The starting design is an 83-residue minibinder against a YbjN domain-containing protein from Sphingomonadaceae.

Target sequence: MKKRYFLLGLGLALGTLASSVQAKDDKPCGANMVCASDPNTIVAALQKAGYKAKLGKDGVGDPEIDSAASGYSFSIYFYDCVEHKQCAAIQFYVSFEADPQNTEAFANKWNTDKRFLRARVNDKKELVFDHDVSTIGGLNQTNFADLLEWMASALNDVRAYLNPKK

Starting binder: QDVRNLSDPQFKEIVRNAKYDALGKDFDDDDADDPNQFKPPSVSDETVKVIKKAYEQFLKSSPDLSASALLSYLSSAFSSLFS

Folding the sequences together gives this model.
Amino acid sequence: MKKRYFLLGLGLALGTLASSVQAKDDKPCGANMVCASDPNTIVAALQKAGYKAKLGKDGVGDPEIDSAASGYSFSIYFYDCVEHKQCAAIQFYVSFEADPQNTEAFANKWNTDKRFLRARVNDKKELVFDHDVSTIGGLNQTNFADLLEWMASALNDVRAYLNPKK
Amino acid sequence: QDVRNLSDPQFKEIVRNAKYDALGKDFDDDDADDPNQFKPPSVSDETVKVIKKAYEQFLKSSPDLSASALLSYLSSAFSSLFS
Repeated sequence: MKKRYFLLGLGLALGTLASSVQAKDDKPCGANMVCASDPNTIVAALQKAGYKAKLGKDGVGDPEIDSAASGYSFSIYFYDCVEHKQCAAIQFYVSFEADPQNTEAFANKWNTDKRFLRARVNDKKELVFDHDVSTIGGLNQTNFADLLEWMASALNDVRAYLNPKK
Repeated sequence: QDVRNLSDPQFKEIVRNAKYDALGKDFDDDDADDPNQFKPPSVSDETVKVIKKAYEQFLKSSPDLSASALLSYLSSAFSSLFS
């Protein structure tokens, strides 16, 4: 089992163990590419495509980017990191407060009808939509911009799904 | 059930939920149109240091290493930071 990186970032200054985890993305991000291994490339690509981007940390020390589209705030979380760096994947993530409508059947109908975002609910009836993307090898600018258009379109569908009128 | 055996996504979800509980439902997010949306903000390096120290203390001192006990413990740590 992998050691939890949260502890590796602090507790292993003692030099007792080399991390048993080899970085999945151990190459530099190519010129003009978009890579989870270099979060600033994602910030720049978001801004170039017309989206706000605020780079910070998640609560465990990995990168997190805050953005917005289609009237919703969303997060970009980072995965497959080594000591909070060399991340190999990102996850688009948006969540909603508990609501009685947030049942497993509700989420499964979304998953049946829609692409890109998957939906899931927890035992508190909170609803999450997310989509994972590998950036191994780097994404080019056109590819990343199109992913953002998919995200914006999916968020419009989320609004319609959560607010079925007419 | 033991938090030391959780996968990375499961552990991060506990931490996100602790942030959410500490911020409460009235968190103001200028970019959201839907009042039922909630997006806990990213945190600073200083916040990460505090939460990491809180987790280390939890592991040393808590008789209960369940996810729910960790959630409550970290929620208190976040509440101190956000107040």

The binder's first helix lies across the target's strands, a long loop follows their edge, and a second helix sits near target Lys57 and Gly61. All structures and binding effects here are computed estimates, untested by experiment. Each mutant carries swaps in the template, the best binder so far.

## Positions 3 and 56

True or false: glutamine in place of Val3, with tyrosine in place of Glu56, weakens predicted binding? True, greatly. Val3's backbone hydrogen-bonds to target Arg4, and Glu56 grazes target Leu7. The mutant has no reliable pose, which these modest contacts do not explain.

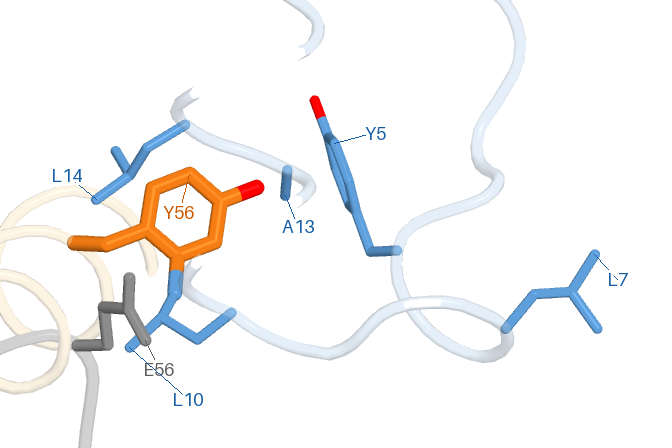
Tyrosine (orange) in place of Glu56 (gray), with target residues in blue, including Tyr5, Leu7 and Leu10. Here and below, any dashes link polar atoms that lie close in one sampled model; the discussion ignores those that don't recur across predictions.

## Positions 31 and 37

Is a mutant with serine in place of Asp31 and isoleucine in place of Gln37 worth making for tighter binding? No, it is predicted to bind worse. Ser31 loses the salt bridge to target Lys52 and packing on Ala68. Ile37 still meets target Tyr72 and Phe96 but cannot make glutamine's hydrogen bond to Ser73. Either loss could matter.

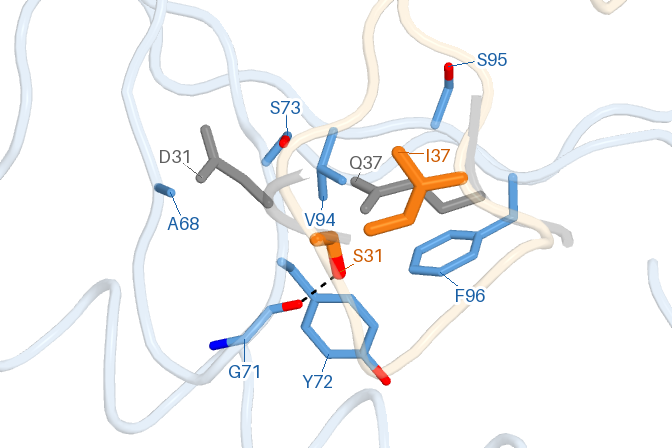
Serine and isoleucine in place of Asp31 and Gln37, near target Ala68, Tyr72, Ser73 and Phe96.

## Position 48

Does glutamate in place of Val48 count as enhancing, reducing or neutral for predicted affinity? Strongly reducing. Valine, in the second helix, rests against target Gly61, while the mutant finds no convincing placement. Burying a charge there is probably costly.

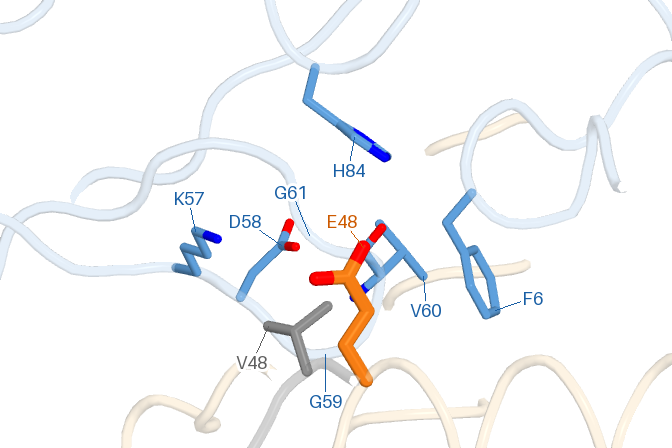
Glutamate in place of Val48, near target Val60 and Gly61.

## Position 16

What does valine in place of Arg16 do to predicted affinity? It lowers it sharply. Arginine reaches from the first helix onto target Tyr77 and Tyr93. Valine is probably too short to cover these rings, and no dependable pose emerges.

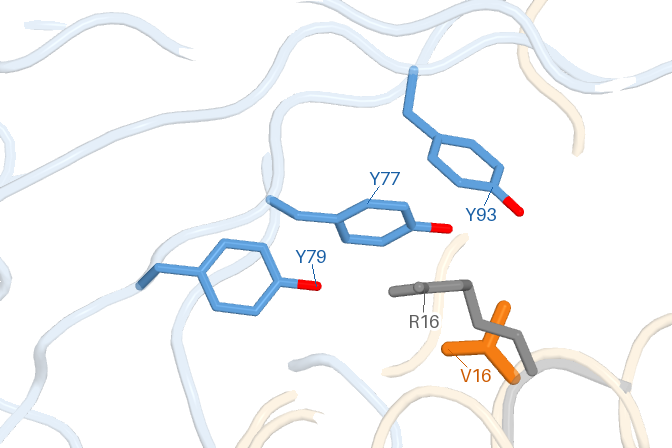
Valine in place of Arg16, overlaid on the template's pose near target Tyr77 and Tyr93.

## Positions 11 and 16

Does tyrosine in place of Phe11, with proline in place of Arg16, bring stronger binding? No, predicted binding weakens greatly, leaving the pose uncertain. Phe11 lies against target Arg4 and Val60. Proline removes arginine's reach and may disrupt the helix, though neither swap is tested alone.

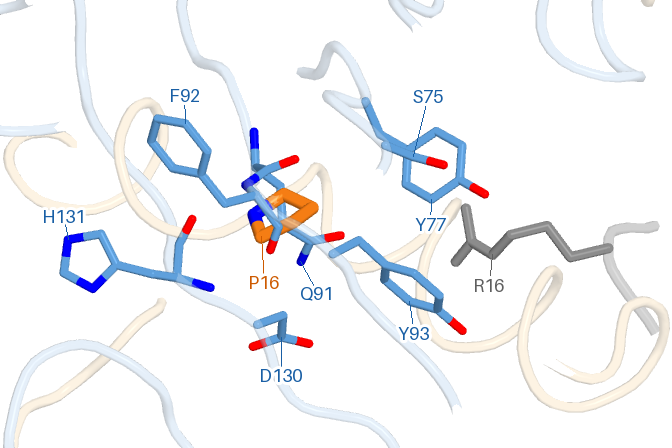
Proline in place of Arg16, overlaid on the template's pose near target Tyr77 and Tyr93.

## Position 11

Is tryptophan in place of Phe11 likely to strengthen binding? No, it is predicted to weaken it. Tryptophan keeps target Val60 but loses Arg4, and the binder's loop loses packing on target Lys52 and Ser75. The larger ring may shift the binder.

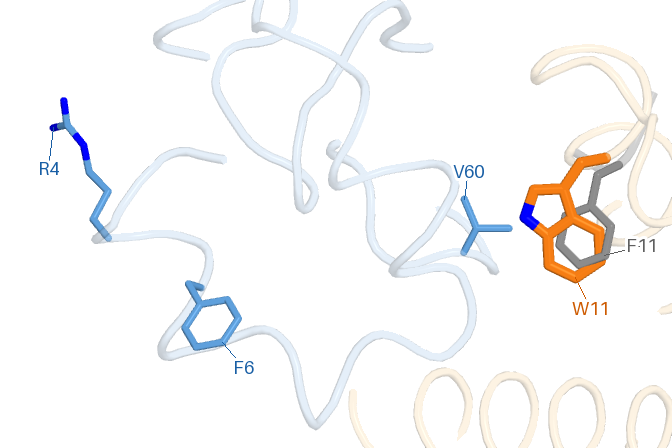
Tryptophan in place of Phe11, near target Arg4, Phe6 and Val60.

## Positions 33 and 38

True or false: glutamate in place of Asp33, with lysine in place of Phe38, weakens predicted binding? False, it becomes much stronger, and this mutant becomes the template. Glu33 preserves the contacts with target Gly71. Lys38 keeps the backbone bonds to target Ser95, adds packing along Ser95, Phe96 and Glu97, and forms a salt bridge with Glu126. That suggests lysine suits this acidic patch, but the swaps come together and distant salt bridges also change.

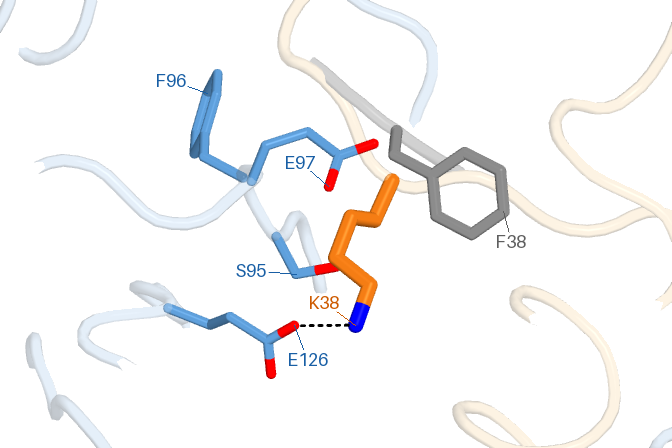
Lysine in place of Phe38, near target Ser95, Phe96, Glu97 and Glu126.

## Position 49

Is a mutant with glutamate in place of Lys49 worth making for tighter binding? Probably not; predicted binding looks unchanged. Neither side chain holds a lasting target contact from this second-helix position, which may explain why reversing the charge is tolerated.

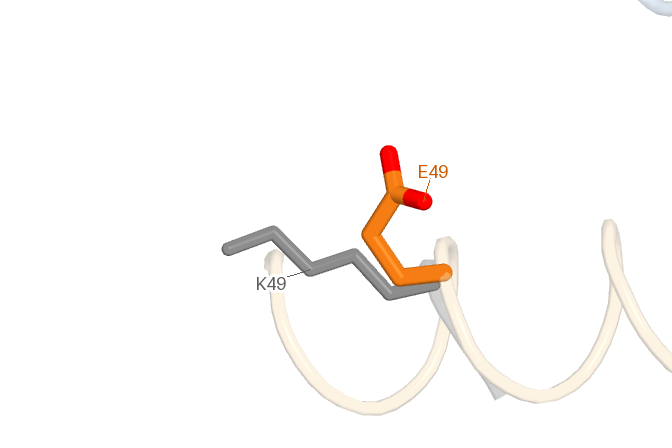
Glutamate in place of Lys49, with no target residue close enough to draw.

## Positions 19 and 51

Does histidine in place of Lys19, with tyrosine in place of Ile51, count as enhancing, reducing or neutral? Strongly reducing for predicted affinity, with no trustworthy pose. Both original residues skim target Gly59, and Lys19 also brushes Glu64. The rings might crowd this area, but their effects cannot be separated.

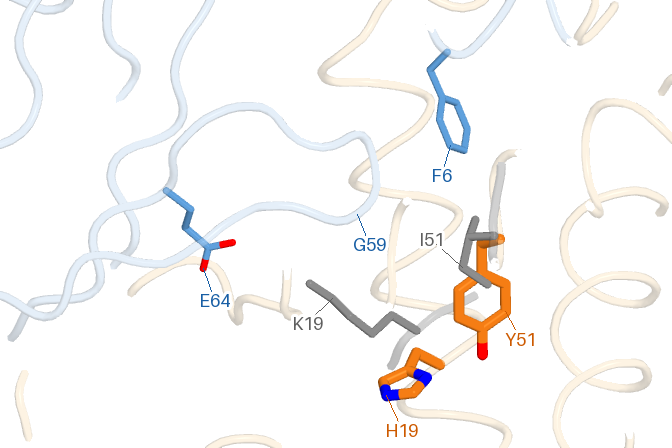
Histidine and tyrosine in place of Lys19 and Ile51, overlaid on the template's pose near target Gly59 and Glu64.

## Position 19

What does glutamine in place of Lys19 do to predicted affinity? It raises it, giving a new template. Glutamine gives up lysine's faint first-helix contacts and makes no stable ones. Binder Lys39 gains a hydrogen bond to target Ser75, while other contacts disappear, so the cause is unclear.

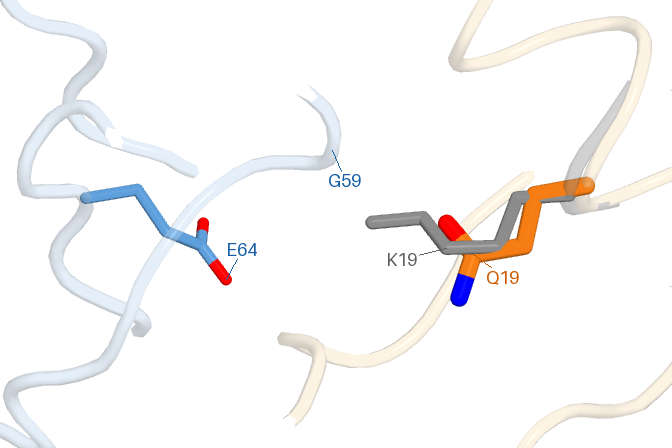
Glutamine in place of Lys19, near target Gly59 and Glu64.

## Position 14

Does valine in place of Ile14 bring stronger binding? No, predicted binding about matches the template's. Neither residue engages the target from this first-helix position. The loop loses hydrogen bonds to target Gly71 and Ser73 without evident cost.

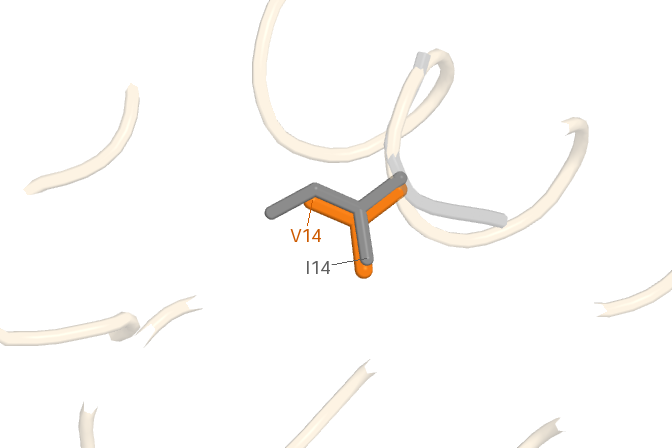
Valine in place of Ile14, with no target residue close enough to draw.

## Positions 33 and 37

Is serine in place of Glu33, with valine in place of Gln37, likely to strengthen binding? No, the prediction is roughly neutral. Val37 loses the hydrogen bond to target Ser73 but adds Val94 to its packing on Tyr72 and Phe96. Ser33 bonds to the backbone of target Ser73 instead of Gly71, perhaps compensating.

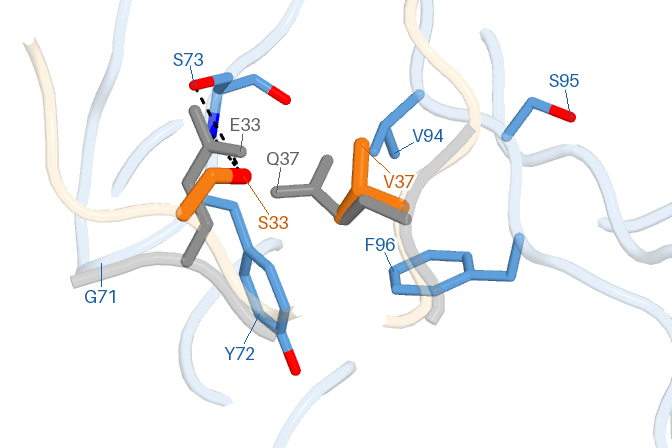
Serine and valine in place of Glu33 and Gln37, near target Gly71, Tyr72, Ser73, Val94 and Phe96.

## Position 40

True or false: valine in place of Pro40 weakens predicted binding? False, it becomes stronger, and the swap joins the template. Proline has no persistent target contact, whereas valine lightly touches target Tyr77, and binder Val48 gains packing on target Val60. Removing proline's constraint may let the loop settle better.

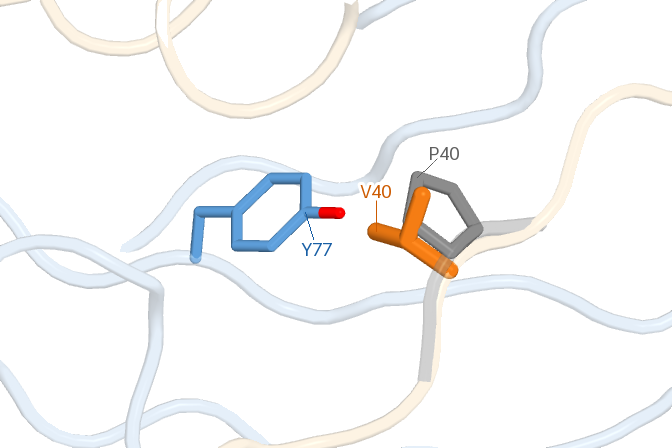
Valine in place of Pro40, near target Tyr77.

## Position 8

Is a mutant with glutamate in place of Asp8 worth making for tighter binding? Probably not; predicted binding barely moves. Both residues lean on target Tyr79 from the first helix. The longer glutamate approaches the like charges of target Asp62 and Asp80, with no clear penalty.

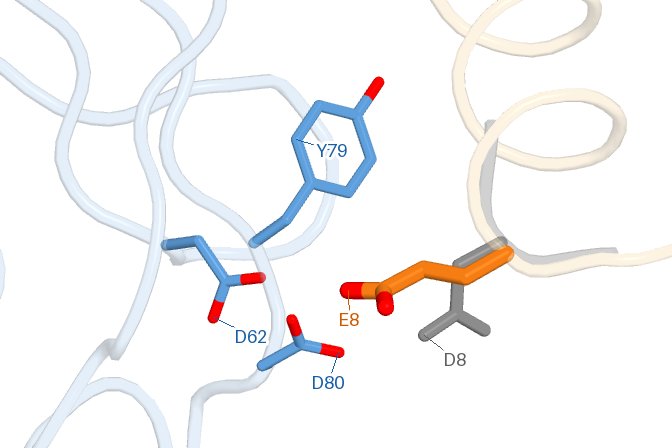
Glutamate in place of Asp8, near target Asp62, Tyr79 and Asp80.

## Position 33

Does serine in place of Glu33, alone, count as enhancing, reducing or neutral for predicted affinity? About neutral. Glutamate packs against target Gly71 and bonds to it backbone to backbone. Serine loses the packing but still hydrogen-bonds to that backbone, suggesting the charge is dispensable.

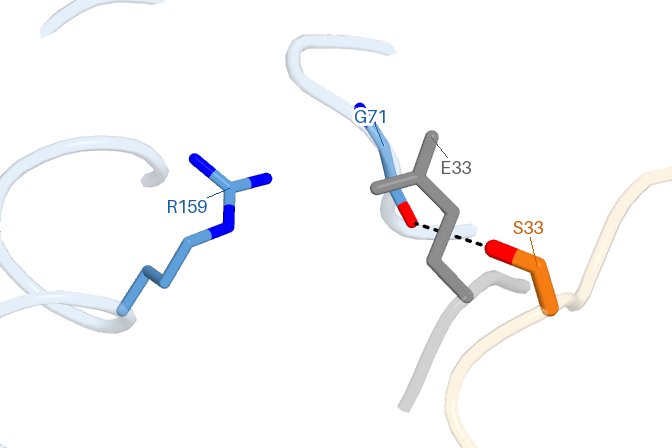
Serine in place of Glu33, near target Gly71 and Arg159.

## Positions 12 and 38

What does valine in place of Lys12, with leucine in place of Lys38, do to predicted affinity? It lowers it drastically, and no credible pose remains. Lys12, in the first helix, forms salt bridges with target Asp58 and Asp62, while Lys38 pairs with target Glu126. Hydrophobic side chains cannot replace these bonds, though the share of each swap is unknown.

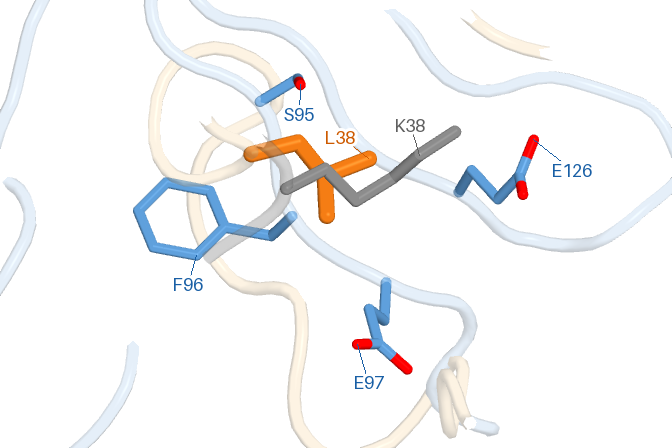
Leucine in place of Lys38, overlaid on the template's pose near target Ser95, Glu97 and Glu126.

## Position 42

Does histidine in place of Ser42 bring stronger binding? No, predicted binding stays near the template's. From the loop, serine touches target Gly56 and hydrogen-bonds to Glu64. Histidine keeps both partners, adds packing on target Lys54 and Leu55, and bonds to Asp66. More contacts evidently need not mean a better prediction.

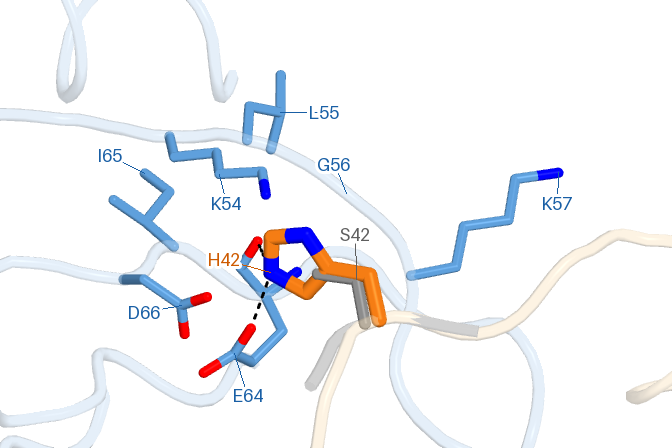
Histidine in place of Ser42, near target Lys54, Gly56, Glu64 and Asp66.

## What the target wants

The best design carries glutamine in place of Lys19, glutamate in place of Asp33, lysine in place of Phe38 and valine in place of Pro40. It is predicted to bind far better than the start, with a confidently modelled interface.

Final binder: QDVRNLSDPQFKEIVRNAQYDALGKDFDDDDAEDPNQKKVPSVSDETVKVIKKAYEQFLKSSPDLSASALLSYLSSAFSSLFS

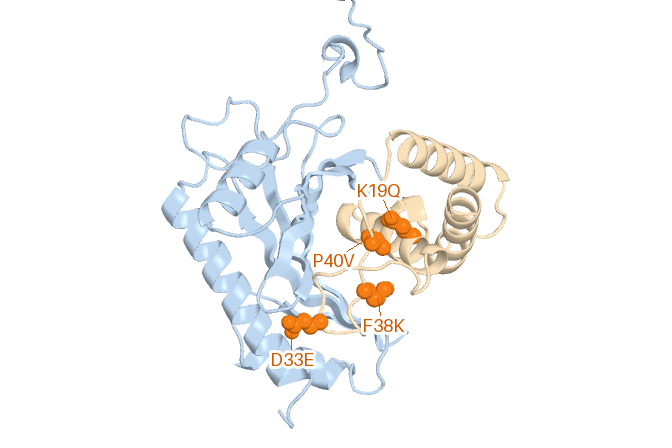
The final complex, with the target pale blue, the binder pale orange and the changed side chains as orange spheres.

In the binder's helices, the predictions favor long, basic Arg16 over target Tyr77 and Tyr93, phenylalanine at 11 against target Val60, and compact, hydrophobic Val48 beside target Gly61. They also favor glutamine over lysine at 19.

In the loop, they favor valine over proline at 40 and retain backbone pairing with target Lys57, Ser95 and Glu97. Paired swaps suggest keeping Lys12 for target Asp58 and Asp62, Lys38 for target Glu126, and Asp31 for target Lys52. Binder positions 8, 14, 33, 42 and 49 tolerate the single swaps tried.

The predictions argue against shortening Arg16, enlarging Phe11, putting an acid at 48, or making both Lys12 and Lys38 hydrophobic.